# A Helical Minibinder Against a PadR Family Regulator

Our target was the transcription regulator PadR N-terminal domain-containing protein, possibly just one domain of it. The site was largely helical, bringing together residues from the beginning, middle and end of the chain.

Target sequence: MNTQFNKGVIEMCVLALVSQRDHYGYELVETISKKIEISEGTIYPILRRLTSEKFFETYLKESSEGPPRKYYKMTTLGRQQTETMLSAWKKFSKDVNSIIDPKQDMTGGS

Starting minibinder, 77 residues: GETIEEALERSKRAADKAAETGRSEDYDEGFRLLKEVLRRLAAADPGETARLRREFAAFAFEVGPFFPLHQMRKNAQ

The two are predicted to dock like this:
Amino acid sequence: MNTQFNKGVIEMCVLALVSQRDHYGYELVETISKKIEISEGTIYPILRRLTSEKFFETYLKESSEGPPRKYYKMTTLGRQQTETMLSAWKKFSKDVNSIIDPKQDMTGGS
Amino acid sequence: GETIEEALERSKRAADKAAETGRSEDYDEGFRLLKEVLRRLAAADPGETARLRREFAAFAFEVGPFFPLHQMRKNAQ
Repeated sequence: MNTQFNKGVIEMCVLALVSQRDHYGYELVETISKKIEISEGTIYPILRRLTSEKFFETYLKESSEGPPRKYYKMTTLGRQQTETMLSAWKKFSKDVNSIIDPKQDMTGGS
Repeated sequence: GETIEEALERSKRAADKAAETGRSEDYDEGFRLLKEVLRRLAAADPGETARLRREFAAFAFEVGPFFPLHQMRKNAQ
């Protein structure tokens, strides 16, 4: 599998998760790695890129132990673009599924 | 003319090219070809193309996020 395609799936996950609530970097690694094999080396470049593109902003939050954590927050631009992108993805996915299972009418007629 | 299977292989090569070059026009072409294969399968006999439909769906779900993410960035500019 092309590694750039794999990064696309992971990036979409990052966008979706941060759109739900603020996350710190390692929290994203932990959450995503439960479903997909990933590393910090994959996640942090994605976070840096999305922040530089102004989809995220960051802030520091004190931790009870250890250094402050850097949190990622969805900007207004990021939220708008993520919602549009996820909607487009859902439509495409539905279209692809329709050719696999053309009979998805649950309320059959005769 | 080109078969649906040949069109799918061309679509896979276009997606690889877009990933390699990063050029906006290569992204646009890759997505156009992906949607063209979808259109052709939607018009074809489901029974005669069952294996190819499954192969296409696997590919489309693997690369699909790649194209909406590109469009997101293009729109944000």

The target offered F5 near its N-terminus, a largely hydrophobic stripe from M85 to I100, and a charged patch of E11, R49 and E53. Binder helix 3 reached all of these, while helix 1 met F5 and helix 2 met the stripe. Every structure and binding effect here was computed by a predictive model, not measured.

## The N-terminal edge and the hydrophobic stripe

We began with G1->S and E62->K, and computed binding went up. Binder residue 1 had no lasting contact in either form, and position 62, on helix 3, lay against target M1 before and after its charge was reversed. The contacts left the gain unexplained. This mutant became the parent sequence, the best so far and the base for further mutations.

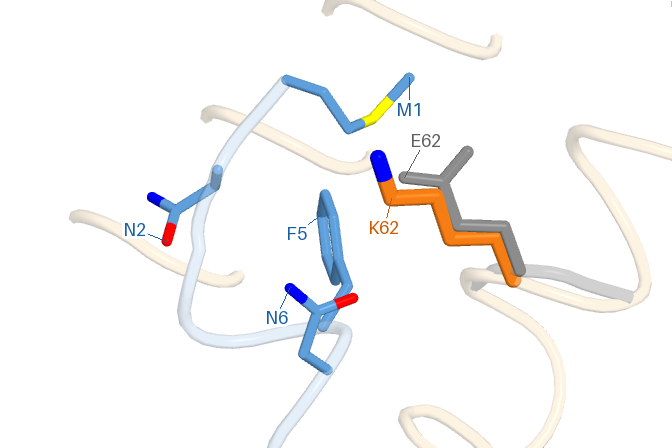
E62->K near target M1, N2, F5 and N6, with the old side chain gray, the new one orange and target residues blue. Here and below, any dashes link polar atoms that lie close in one sampled model; the text follows the consensus of the predictions, so the two can differ.

With D16->P and G64->N, predicted affinity was much lower. Proline, a poor helix former, lost the faint contact that D16 on helix 1 had with target N2 and F5. On helix 3, asparagine pressed against target W89 and F92, which glycine had only grazed. Helix strain or crowding could have been responsible.

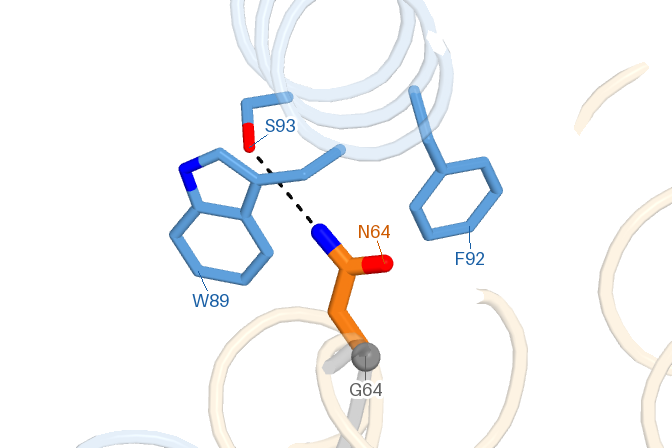
G64->N beside target W89, F92 and S93.

Next came L38->I and P68->Y, and computed binding rose sharply. On helix 2, isoleucine kept target D95, V96 and I99 but let go of F92. On helix 3, proline had reached only target M85, whereas tyrosine also covered A88, W89 and F92. A broad ring plausibly buried more of the stripe, and removing proline may have steadied the helix. Both mutations entered the parent sequence.

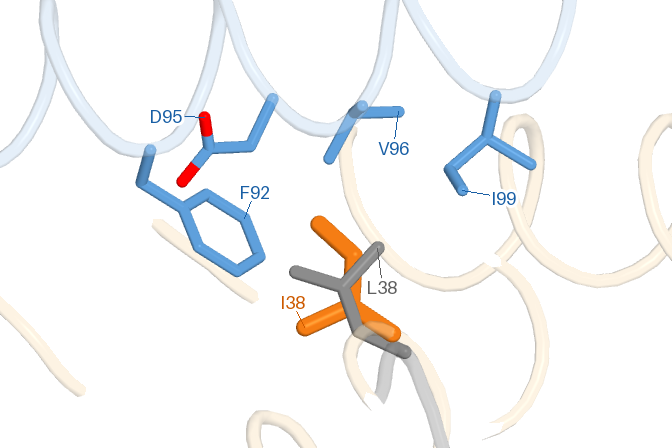
L38->I among target F92, D95, V96 and I99.

The reversal I38->L, paired with F66->D, was predicted to be harmless but no help, so the parent sequence stayed. Leucine regained target F92, while aspartate on helix 3 kept target F5 and lost Q4. This hinted that binder Y68 had driven the earlier gain, although no mutant tested it alone.

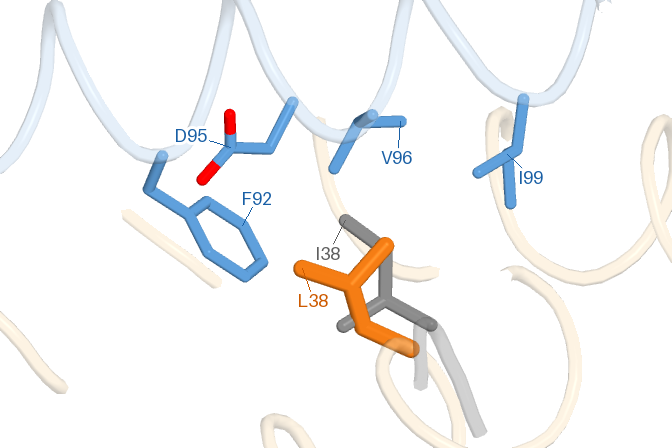
I38->L among target F92, D95, V96 and I99.

## Around target W89 and F5

G64->F with P65->V sent computed binding far down. Valine retained proline's partners, target G8, V9, M12 and W89. Phenylalanine reached target A88, W89 and F92, while binder Y68 lost W89, suggesting that the two binder rings competed for space.

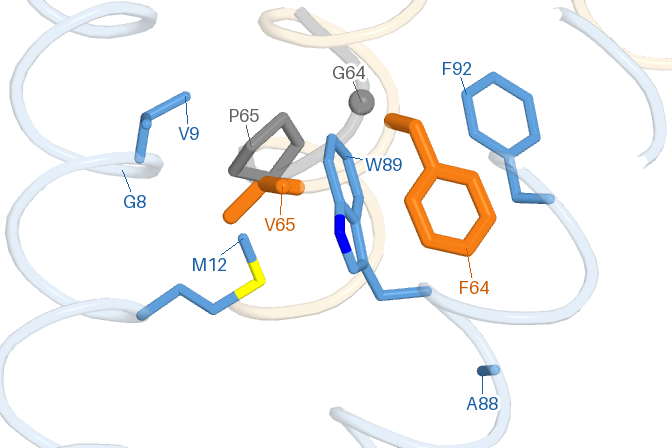
G64->F and P65->V with target G8, V9, M12, A88, W89 and F92.

A19->S and P46->Y left predicted affinity about level, and neither was kept. Serine on helix 1 stayed against target Q4 and F5 and added a hydrogen bond to N2, perhaps merely replacing one to water. Early in helix 3, tyrosine met target P102 just as proline had.

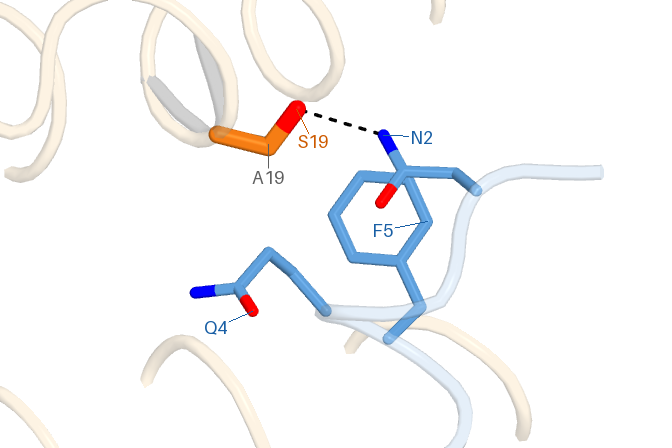
A19->S near target N2, Q4 and F5.

The mutant carrying A15->W and V63->Y had far lower predicted affinity. Both original residues, on helices 1 and 3, had rested against target F5. Tryptophan found no stable partner, tyrosine only brushed target N6, and binder A19 lost target Q4 and F5. The space around F5 was probably too tight for these rings.

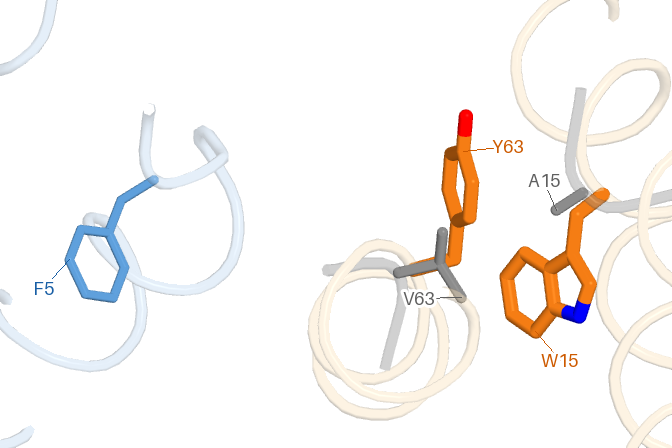
A15->W and V63->Y around target F5.

On helix 3, A60->I plus G64->I was predicted to be very harmful. Residue 60 still touched target F92 and V96, and residue 64 now leaned on target W89 and F92. However, binder L34 lost target F92, and binder I38 and L41 lost target I99, as though the added bulk had levered helix 2 away.

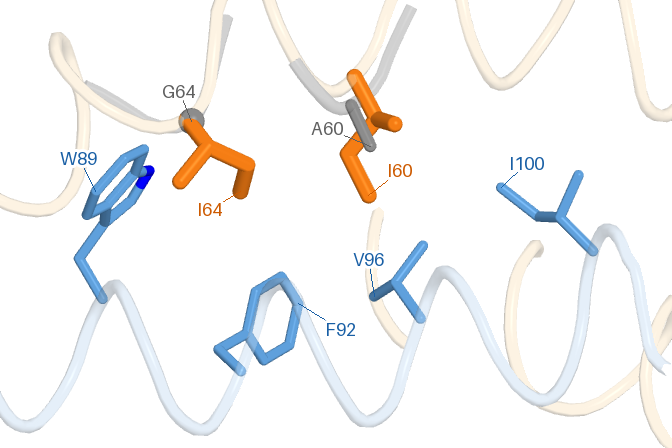
A60->I and G64->I facing target W89, F92, V96 and I100.

Computed binding fell with F61->L and Y68->R. On helix 3, leucine preserved the contacts with target W89, S93 and V96. Arginine held target M85, A88 and W89 but missed F92. Both mutations removed an aromatic ring, and either may have weakened the fit against the stripe.

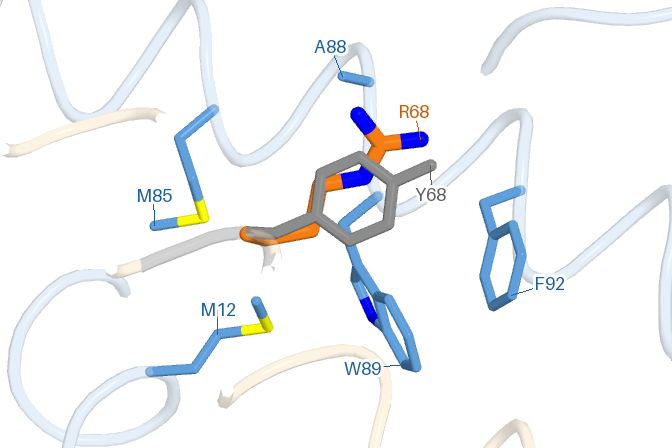
Y68->R with target M12, M85, A88, W89 and F92.

For A15->N and F66->Y, predicted affinity was lower. Tyrosine traded target F5 for G8 and hydrogen-bonded to the backbone of Q4 and G8. Binder residues 15 and 19 also lost target F5, so the new bonds apparently could not repay the loss of packing around that ring.

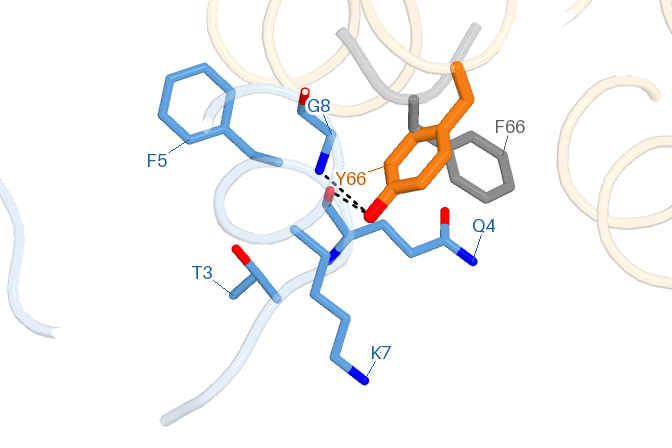
F66->Y beside target T3, Q4, F5, K7 and G8.

## The charged patch and the middle of the stripe

Together, G64->A and R73->F were predicted to be harmful. Late in helix 3, arginine had formed salt bridges with target E11 and E53, despite the nearby positive R49. Phenylalanine gave these up for packing across the patch and onto target L50 and F55. Alanine touched target F92, while binder F61 and P65 lost target W89. The cost may have come from the missing charge, the extra methyl group, or both.

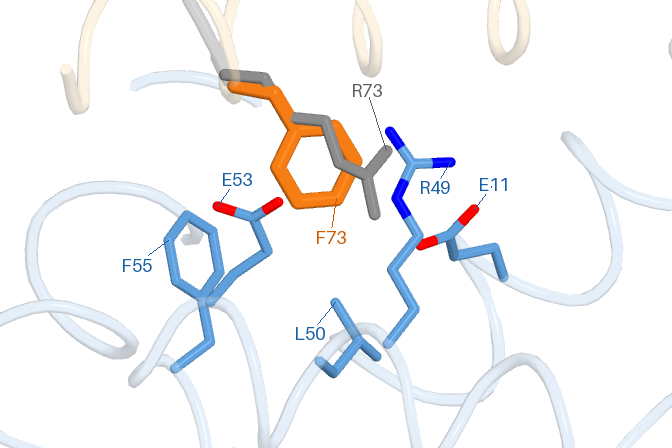
R73->F among target E11, R49, L50, E53 and F55.

L34->V with A60->V brought computed binding down. Shortened to valine, residue 34 on helix 2 scarcely reached target F92. The enlarged residue 60 kept target F92 and V96, but binder L41 lost target I99. That loss had also accompanied isoleucine at 60, hinting that branching there disturbed helix 2.

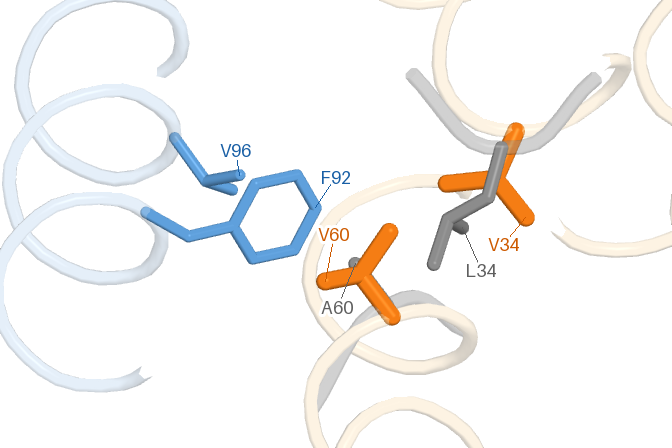
L34->V and A60->V against target F92 and V96.

Predicted affinity hardly moved with F66->T and R73->Y, and the parent sequence was retained. Threonine kept target F5 and lost Q4, as aspartate had. Tyrosine covered the same patch as phenylalanine at 73 but also hydrogen-bonded to target E11, which may have offset the lost salt bridges. This mutant also kept binder G64, so the comparison was not clean.

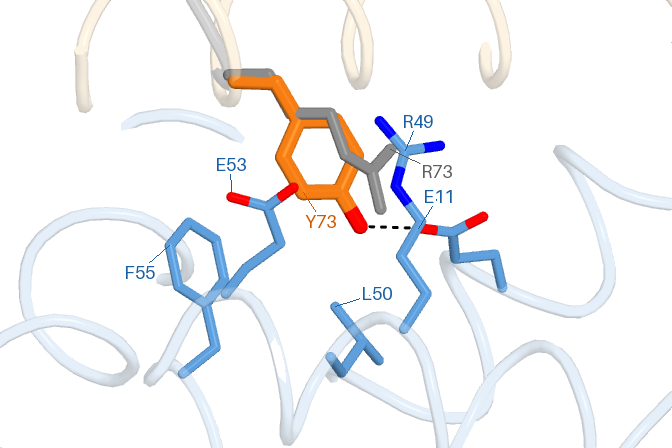
R73->Y among target E11, R49, L50, E53 and F55.

## The flanks at target F5 and I99

After A15->I and F61->M, computed binding went down. Isoleucine still touched target F5, and methionine still met target W89, S93 and V96. Only the contact between binder A19 and target Q4 disappeared, so the contacts explained little.

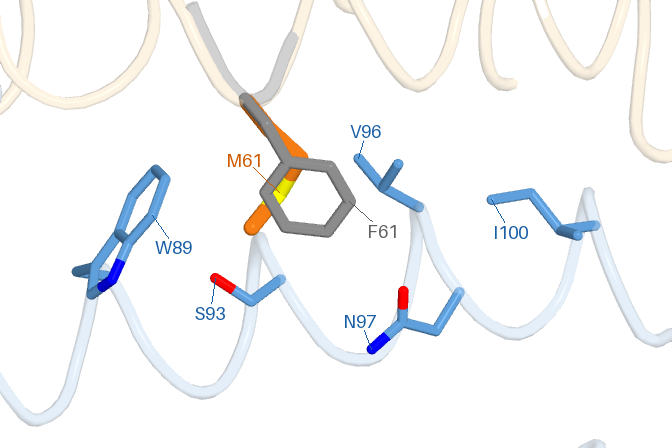
F61->M alongside target W89, S93, V96, N97 and I100.

L41->I and A57->W were predicted to be severely harmful as a pair. In the parent sequence, L41 on helix 2 had touched target I99, and A57 on helix 3 had touched target I100. The mutant could not be placed reliably, so a clash from tryptophan remained only a guess.

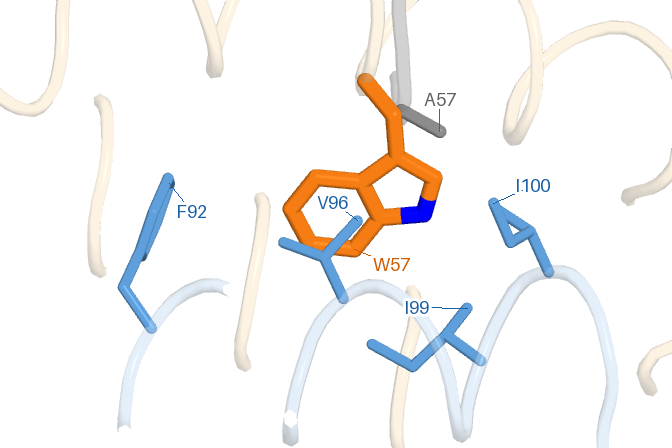
A57->W with target F92, V96, I99 and I100.

With A15->L and L41->G, predicted affinity was far lower. The original residues had met target F5 and I99 respectively, but the mutant had no dependable binding arrangement. Leucine may have crowded F5, while glycine removed a hydrophobic side chain and may have loosened helix 2.

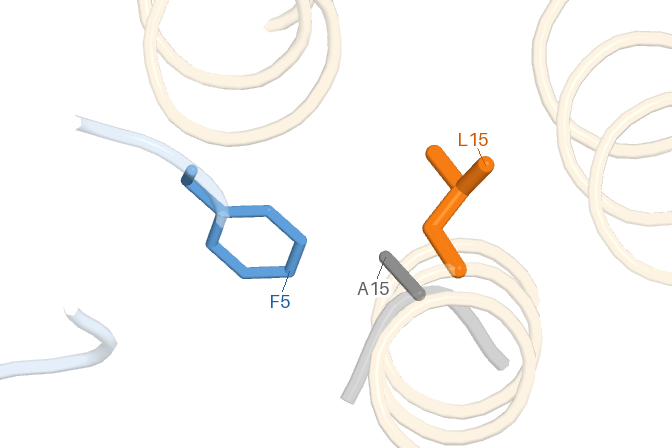
A15->L near target F5, with the mutant overlaid on the pose of the parent sequence.

## The whole interface

The best design overall came from the third mutant and carried G1->S, L38->I, E62->K and P68->Y. Its predicted affinity was much higher than at the start, and its interface was modelled with confidence.

Final sequence: SETIEEALERSKRAADKAAETGRSEDYDEGFRLLKEVIRRLAAADPGETARLRREFAAFAFKVGPFFYLHQMRKNAQ

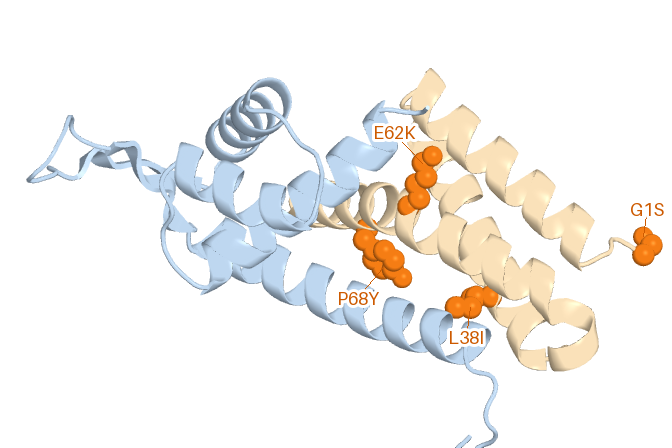
The final complex, with the target pale blue, the binder pale orange and side chains that differ from the start as orange spheres.

So what did this target want? Because mutations came in pairs, the lessons for single positions were inferences. Along the target's stripe, the predictions favored aromatic rings at binder 61 and 68, leucines at 34 and 41, and either leucine or isoleucine at 38. At the charged patch, they accepted arginine or tyrosine at binder 73, each able to bond with target E11. Binder 66 tolerated small polar residues.

The predictions also favored small side chains where the helices came close: glycine at binder 64 opposite target W89, and alanines at binder 15, 57 and 60, facing target F5, I100 and F92 respectively. Every mutant that enlarged one of these lowered computed binding, making added bulk at those positions the clearest thing to avoid.